The target was a BON domain-containing protein from Vibrio: AAIGNKAPFKGKARVVASSYNGTVVLMGQAPTQDLINEFENKAREVKGVKNIHNQIKQKEPLSVTQISNDSWITTKVKSALLTDSELNGVKVKVITEDSDVFLFGYVTPEQSERATEIARNISGVKQVVKGFQSGDEKPLEVEEPEAANSE

The starting design was a 93-residue minibinder: SKALRIFVEILEDFTIEQLIIFAENMKAALKNKKLSKEFKEEFKKENPNGAAAAFSKFFIKNIDEEFADKFIELAKNGASKEELFEFAKKYLQ

Predicted starting complex, target first:
Amino acid sequence: AAIGNKAPFKGKARVVASSYNGTVVLMGQAPTQDLINEFENKAREVKGVKNIHNQIKQKEPLSVTQISNDSWITTKVKSALLTDSELNGVKVKVITEDSDVFLFGYVTPEQSERATEIARNISGVKQVVKGFQSGDEKPLEVEEPEAANSE
Amino acid sequence: SKALRIFVEILEDFTIEQLIIFAENMKAALKNKKLSKEFKEEFKKENPNGAAAAFSKFFIKNIDEEFADKFIELAKNGASKEELFEFAKKYLQ
């Protein structure tokens, strides 16, 4: 998440990049659309990037107070996920930007819905953006070769 | 060490910017018992029986002003998140 960590515009842009398995989400604020596009173009140049979701807004950078609030939202959401019995052993990455919670992970649809519901119910969350990638757990152990025999 | 692992897993999802601000808030809370109490109560309001309690207990028991000062210094001097978390793990055991 270092692509825009040191923007060339003396505090006029604030960009955070997060990646998971080739998907990159760009978040933050920048003064012009040209700069927003430039950050996306630079992100596309990084090896391994498969998809980019550009969520950078054309507005003033967040205040220190809002950035602090975002960290508390992450704390609350992540704590709830880490201690949920149905999500035991499931890795979910939580990024909060301007009270929007972005969830990433390699999960089943049921795990996705559970994590989203938990996050949505945390106070201060404006919305939850699902960045989950669908994945089967381990292949089911098939004990029956009978299909081959019946033919 | 479970509490430490939970503490680290939560902070791993913070951005560098959030880590610096978190550490500065932590330092301020450690200096002021009223702020420390308010900090604990904020977590209890959201989840009084649950998930944030382990994080809050670990934070209050194990974090001191010296840790906060060093963490902030490292972060502001350009330490990577990996370097910051290695420092934290060694310091907190």

The site centred on a helical stretch of the target from Val64 to Thr83. It also took in strand residues Val16 and Lys93 to Thr96, and loop residues Arg14, Ile122 and Ser123. Nothing here was measured: every structure and every effect on binding was computed. Each mutant changed the binder, starting from the best design so far, which served as the baseline.

With p.Asp13Val in place, the binder was predicted to bind far worse. Asp13, in its first helix, had formed a salt bridge with target Lys78, hydrogen-bonded to the backbone of Val94 and rested against Lys93. Valine's side chain offers neither charge nor hydrogen bonds, which may be why the mutant could not be placed reliably on the target.

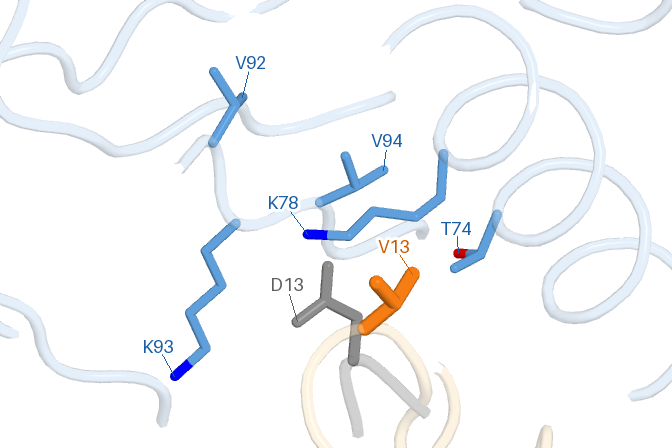
The p.Asp13Val mutant laid onto the baseline pose, with the old side chain gray, the new one orange and target residues, including Lys78, Lys93 and Val94, blue. These views use one predicted model apiece and draw its polar contacts as dashes; the text follows the consensus of the predictions, so the two can differ.

Adding p.Phe39Met/p.Ala51Glu left expected binding about the same, so the baseline stayed. In the binder's third helix, Phe39 had leaned on target Trp72, which methionine only grazed. In the fourth, Ala51 had touched target Ser79 and Thr83, while glutamate kept just Thr83. Binder Phe43 gained target Ser79 and binder Phe55 lost target Thr75, so small shifts may have cancelled out.

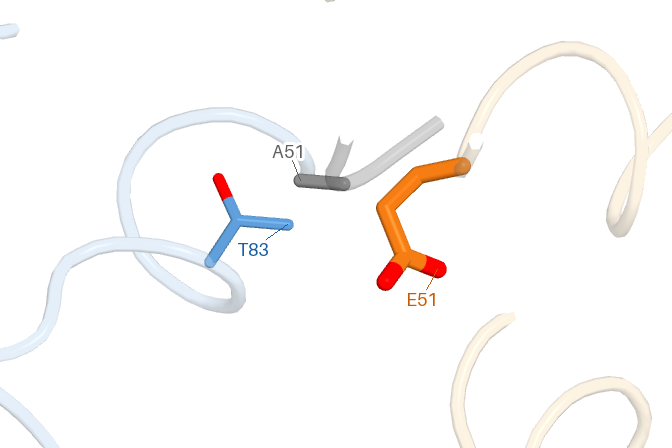
The p.Ala51Glu mutation beside target Thr83, with the old binder laid onto the new pose.

The complex bearing p.Glu17Val/p.Gln18His was modelled as far looser than the baseline, with no dependable binding geometry. In the binder's second helix, Glu17 had paired with target Arg14 and touched Ile67, while Gln18 had met target Ser71 and hydrogen-bonded to the Thr96 backbone. Valine removes the charge and histidine changes the reach of the polar atoms; either or both could have been responsible.

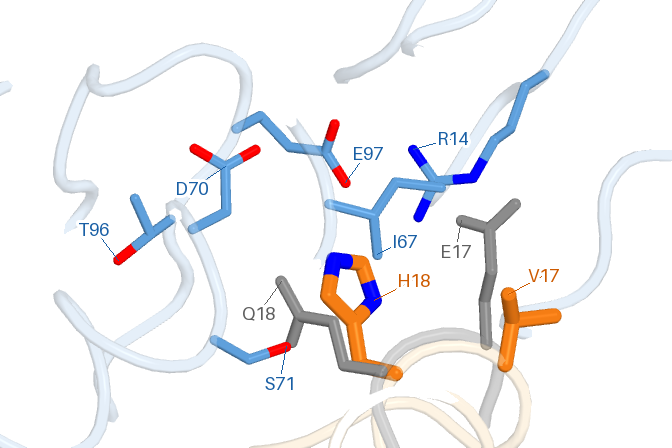
The p.Glu17Val/p.Gln18His mutations near target Arg14, Ile67, Ser71 and Thr96.

With p.Ala51Met, the binder was predicted to bind better, and this became the baseline. The longer, flexible side chain in the fourth helix touched target Ser79 but no longer Thr83, and binder Glu46 lost a hydrogen bond to target Ser123. These contacts did not explain the gain.

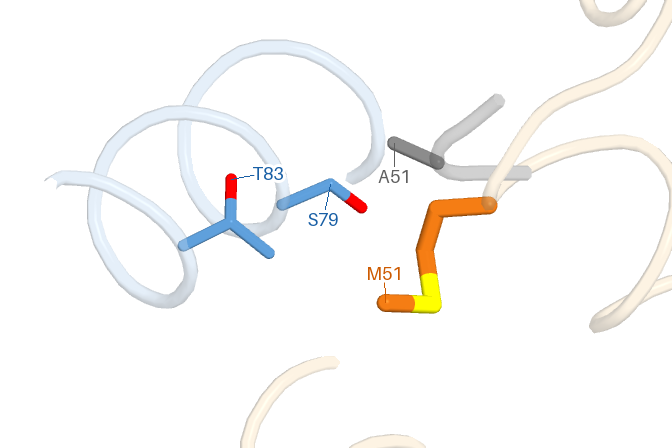
The p.Ala51Met mutation beside target Ser79 and Thr83, with the old binder laid onto the new pose.

Adding p.Asp13Asn was expected to make binding far weaker, and no convincing complex emerged. Asparagine is nearly the shape of aspartate and can still hydrogen-bond, but it cannot form the salt bridge to target Lys78. So large a loss from so small a change suggested that the negative charge itself mattered.

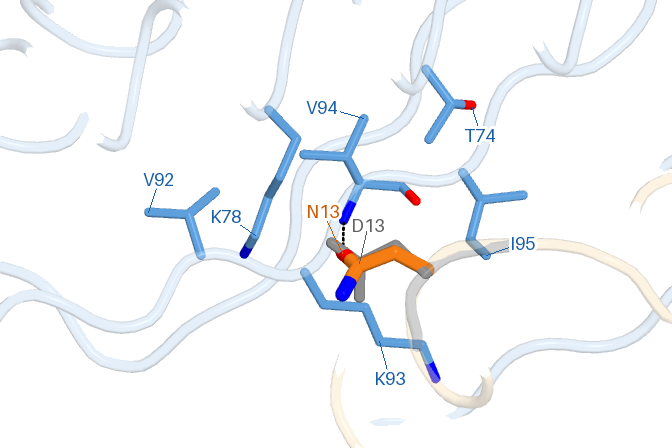
The p.Asp13Asn mutation among target Thr74, Lys78, Lys93 and Val94.

The complex bearing p.Ile21Ala was computed to be about as tight as the baseline, and the mutation was not kept. Ile21, in the binder's second helix, had covered target Val64, Ile67 and Ser68. Alanine lost Val64 and retained the others, implying that bulk was dispensable here.

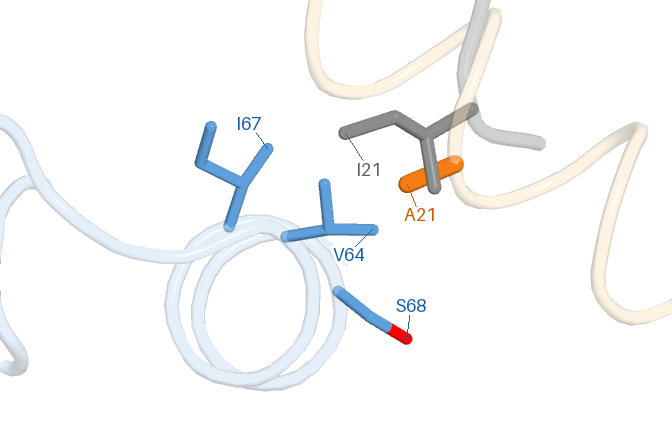
The p.Ile21Ala mutation facing target Val64, Ile67 and Ser68.

With p.Ile10Trp in place, predicted binding was far worse. Ile10, in the binder's first helix, had nestled against target Thr75 and Lys78, whereas the mutant found no trustworthy placement. Tryptophan's rigid double ring was probably too large to fit between the helices.

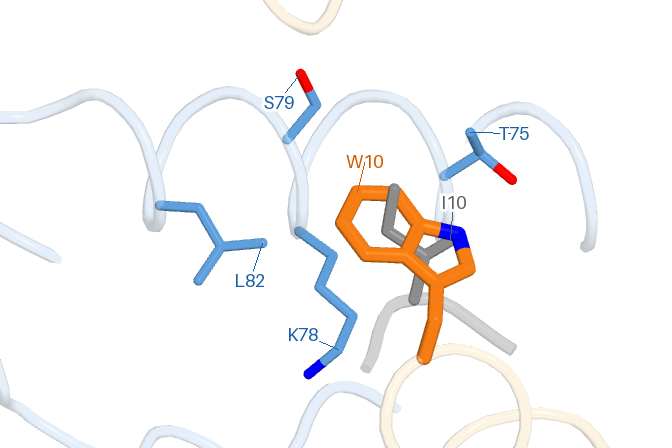
The p.Ile10Trp mutation near target Thr75, Lys78, Ser79 and Leu82.

Adding p.Ile10Phe/p.Ile16Leu made modelled binding far weaker. Binder Phe10 kept target Thr75 and Lys78 and also reached Ser79 and Leu82, so touching more residues did not mean fitting better. Position 16, in the binder's second helix, made no consistent target contact before or after. Crowding by the ring was a plausible cause, though an effect of Leu16 on the binder's fold could not be excluded.

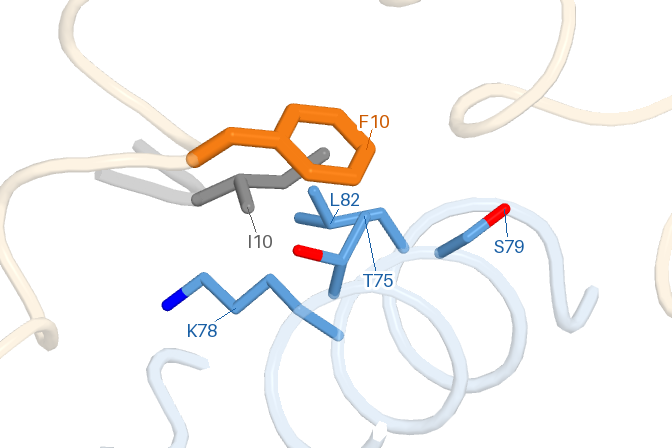
The p.Ile10Phe mutation near target Thr75, Lys78, Ser79 and Leu82.

The complex bearing p.Asn25Met/p.Glu46Asp was predicted to be tighter, and both mutations joined Met51 in the baseline. In the binder's second helix, Asn25 had only brushed target Ser68; methionine settled against it and Trp72, whose aromatic face suits a nonpolar partner. In the third helix, Glu46 had simply rested on target Lys76. The shorter aspartate formed a salt bridge with that lysine, touched Ile122 and hydrogen-bonded to the backbone and side chain of Ser123.

Nearby, binder Glu42 gained a salt bridge to target Lys76 and binder Phe43 reached target Lys76 and Ser79, while binder Ile21 lost target Val64. Both the packing and the polar network may have helped, but their contributions could not be separated.

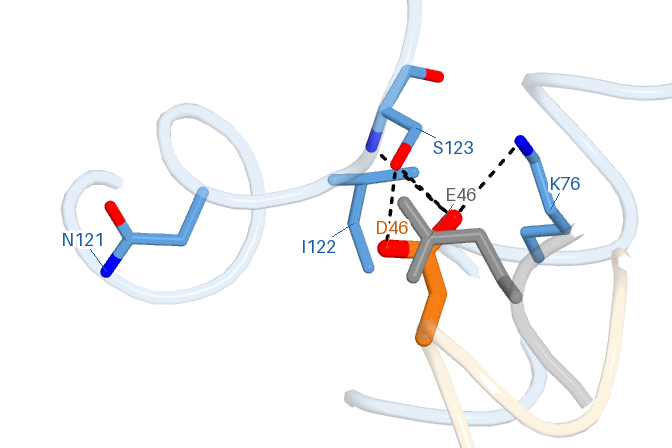
The p.Glu46Asp mutation beside target Lys76, Ile122 and Ser123.

With p.Ile10Gly, the binder was expected to bind far worse, and its position on the target became uncertain. Glycine removes the side chain that lay against target Thr75 and Lys78, and it tends to destabilize helices. Together with the aromatic mutants, this suggested that the spot needed a medium-sized nonpolar residue.

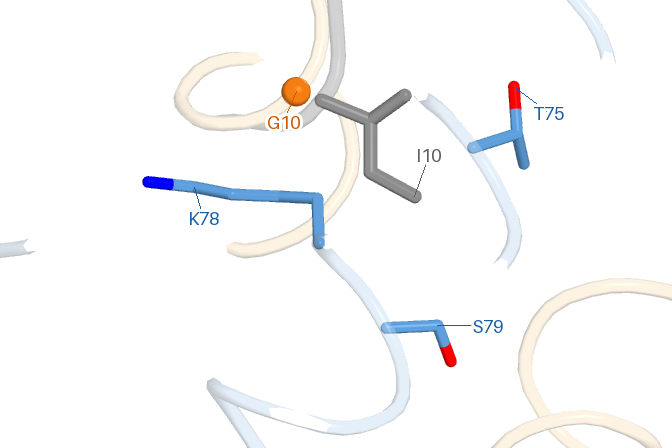
The p.Ile10Gly mutation facing target Thr75, Lys78 and Ser79.

Adding p.Ile21Pro made predicted binding tighter, and it was carried forward. Proline kept target Ile67 and Ser68 and recovered Val64. Binder Gln18 gained target Ile67 and binder Phe22 gained target Ser71, although binder Phe43 lost target Thr75. Proline often disrupts helices, but is better tolerated near their beginnings. Since alanine had changed little here, the benefit may have come from a backbone adjustment in the second helix more than from smaller size.

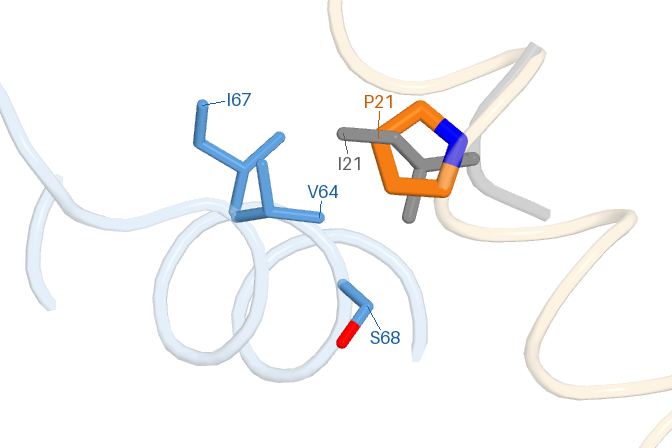
The p.Ile21Pro mutation facing target Val64, Ile67 and Ser68.

The complex bearing p.Asp46Met was modelled as looser than the new baseline. Methionine still touched target Lys76 and Ile122 but gave up the salt bridge and the hydrogen bonds to Ser123. Binder Phe43 also lost target Lys76, and binder Asn47 lost hydrogen bonds to target Ser79 and the Lys76 backbone. The aspartate appeared to hold a wider polar network together.

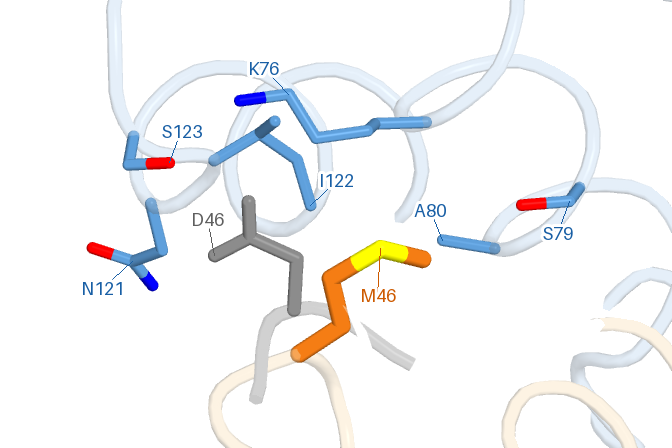
The p.Asp46Met mutation among target Lys76, Ser79, Ile122 and Ser123.

With p.Glu9Gln in place, the binder was predicted to bind about the same, and the baseline was unchanged. Either side chain at this first-helix position lay against target Leu82. A nonpolar neighbour has no use for a charge, which probably explained the tolerance.

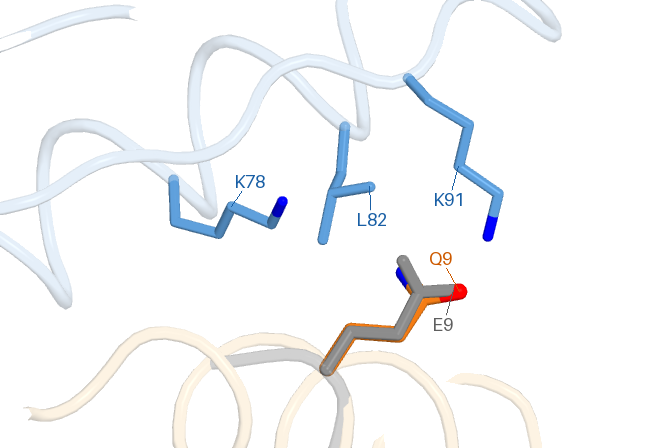
The p.Glu9Gln mutation near target Lys78, Leu82 and Lys91.

Adding p.Phe22Leu/p.Phe39Met was expected to make binding far weaker. Both binder positions kept their partners, with Leu22 in the second helix on target Ser71 and Met39 on target Trp72. Around them, binder Ile6, Thr15 and Gln18 lost target Leu82, Val16 and Ser71 respectively, while binder Ile10 and Met26 gained target Ser79 and Trp72. Met39 had been tolerated in an earlier pairing, so suspicion fell on Leu22, although the baseline had since changed.

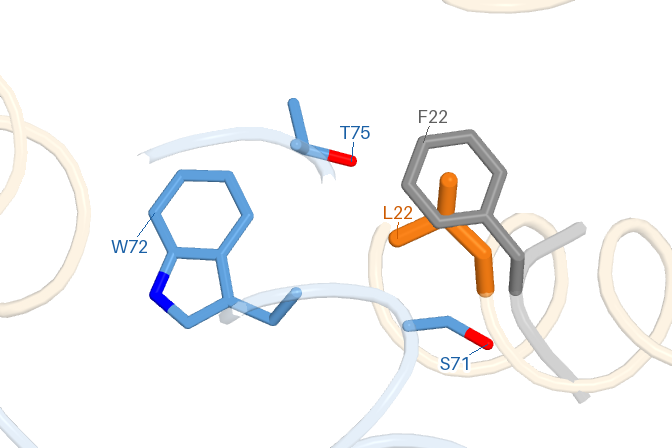
The p.Phe22Leu mutation beside target Ser71, Trp72 and Thr75.

The complex bearing p.Phe22Leu/p.Asn47Val was computed to be far looser. Binder Leu22 only skimmed target Ser71 and Thr75, where phenylalanine had sat against Ser71. In a binder loop, Val47 touched target Lys76 and Ala80 but could not reproduce asparagine's hydrogen bonds to their backbones or to Ser79. Binder Thr15 and Pro21 lost target Val16 and Val64, binder Ile10 gained target Ser79, and binder Gln18 traded packing against target Ser71 for a backbone hydrogen bond. The Phe22 ring may have braced the interface, but it was never changed alone, and the lost loop bonds offered another explanation.

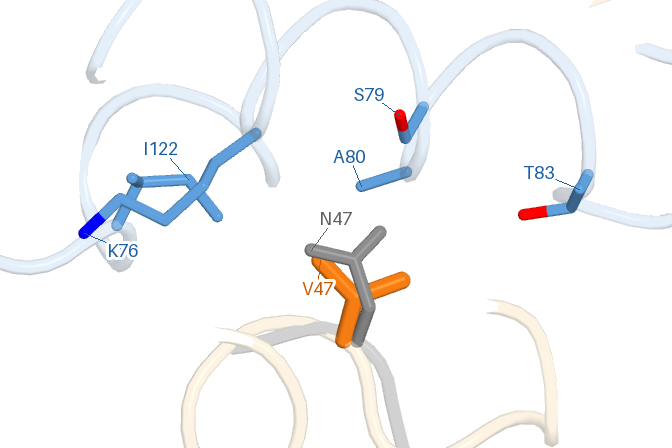
The p.Asn47Val mutation near target Lys76, Ser79 and Ala80.

With p.Asp13Trp/p.Asn47Phe, the binder was predicted to bind far worse, and no credible docked arrangement remained. Bulky rings replaced binder Asp13, which had bonded to target Lys78 and Val94, and binder Asn47, which had bonded to target Lys76, Ser79 and Ala80. Judging by the single mutants, losing Asp13 could have been enough, so the effect of Phe47 stayed unknown.

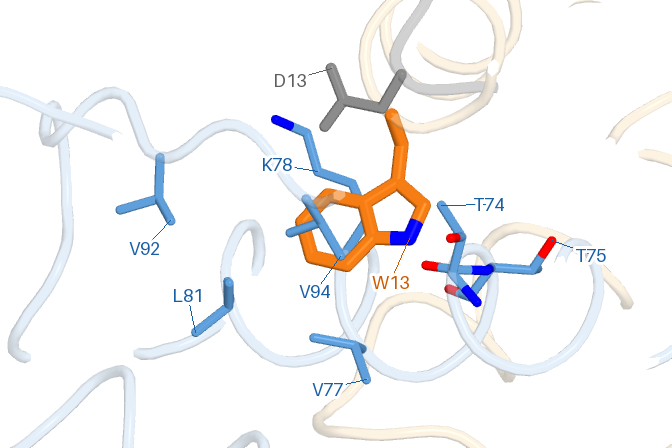
The p.Asp13Trp mutation near target Thr74, Lys78 and Val94, with the mutant laid onto the baseline pose.

The best design overall carried p.Ile21Pro/p.Asn25Met/p.Glu46Asp/p.Ala51Met. It was predicted to bind far better than the start, and its interface was modelled with confidence.

Its sequence was: SKALRIFVEILEDFTIEQLIPFAEMMKAALKNKKLSKEFKEEFKKDNPNGMAAAFSKFFIKNIDEEFADKFIELAKNGASKEELFEFAKKYLQ

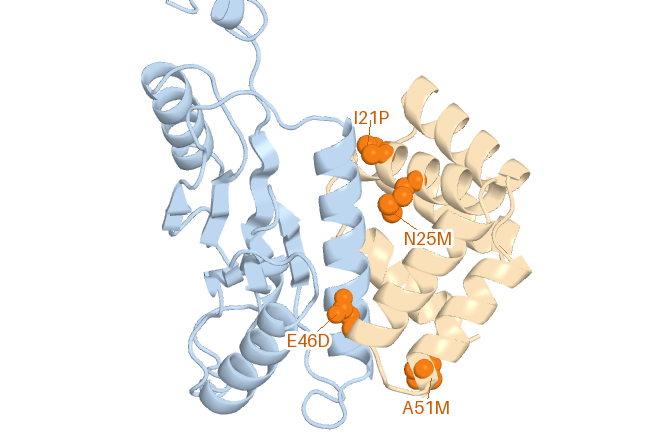
The whole final complex, with the target pale blue, the binder pale orange and the side chains that differ from the start as orange spheres.

Against this target, the predictions favored a binder with short acidic side chains facing the lysines of the central helix. Binder Asp13 paired with target Lys78 and the Val94 backbone, and binder Asp46 with target Lys76 and Ser123. They also favored a medium-sized nonpolar residue, Ile10, against target Thr75 and Lys78, along with proline at binder position 21 and, for unclear reasons, methionine at 51.

On the less certain evidence of paired mutations, they favored binder Met25 against target Trp72, an aromatic ring at binder position 22, and polar binder residues Glu17, Gln18 and Asn47 facing target Arg14, Thr96 and Ser79 respectively. Binder position 9 did not appear to need its charge. The changes to avoid were removing the acid at binder position 13 or 46, putting glycine or an aromatic ring at 10, and trading hydrogen-bonding side chains for nonpolar ones where the target offered a charge or exposed backbone.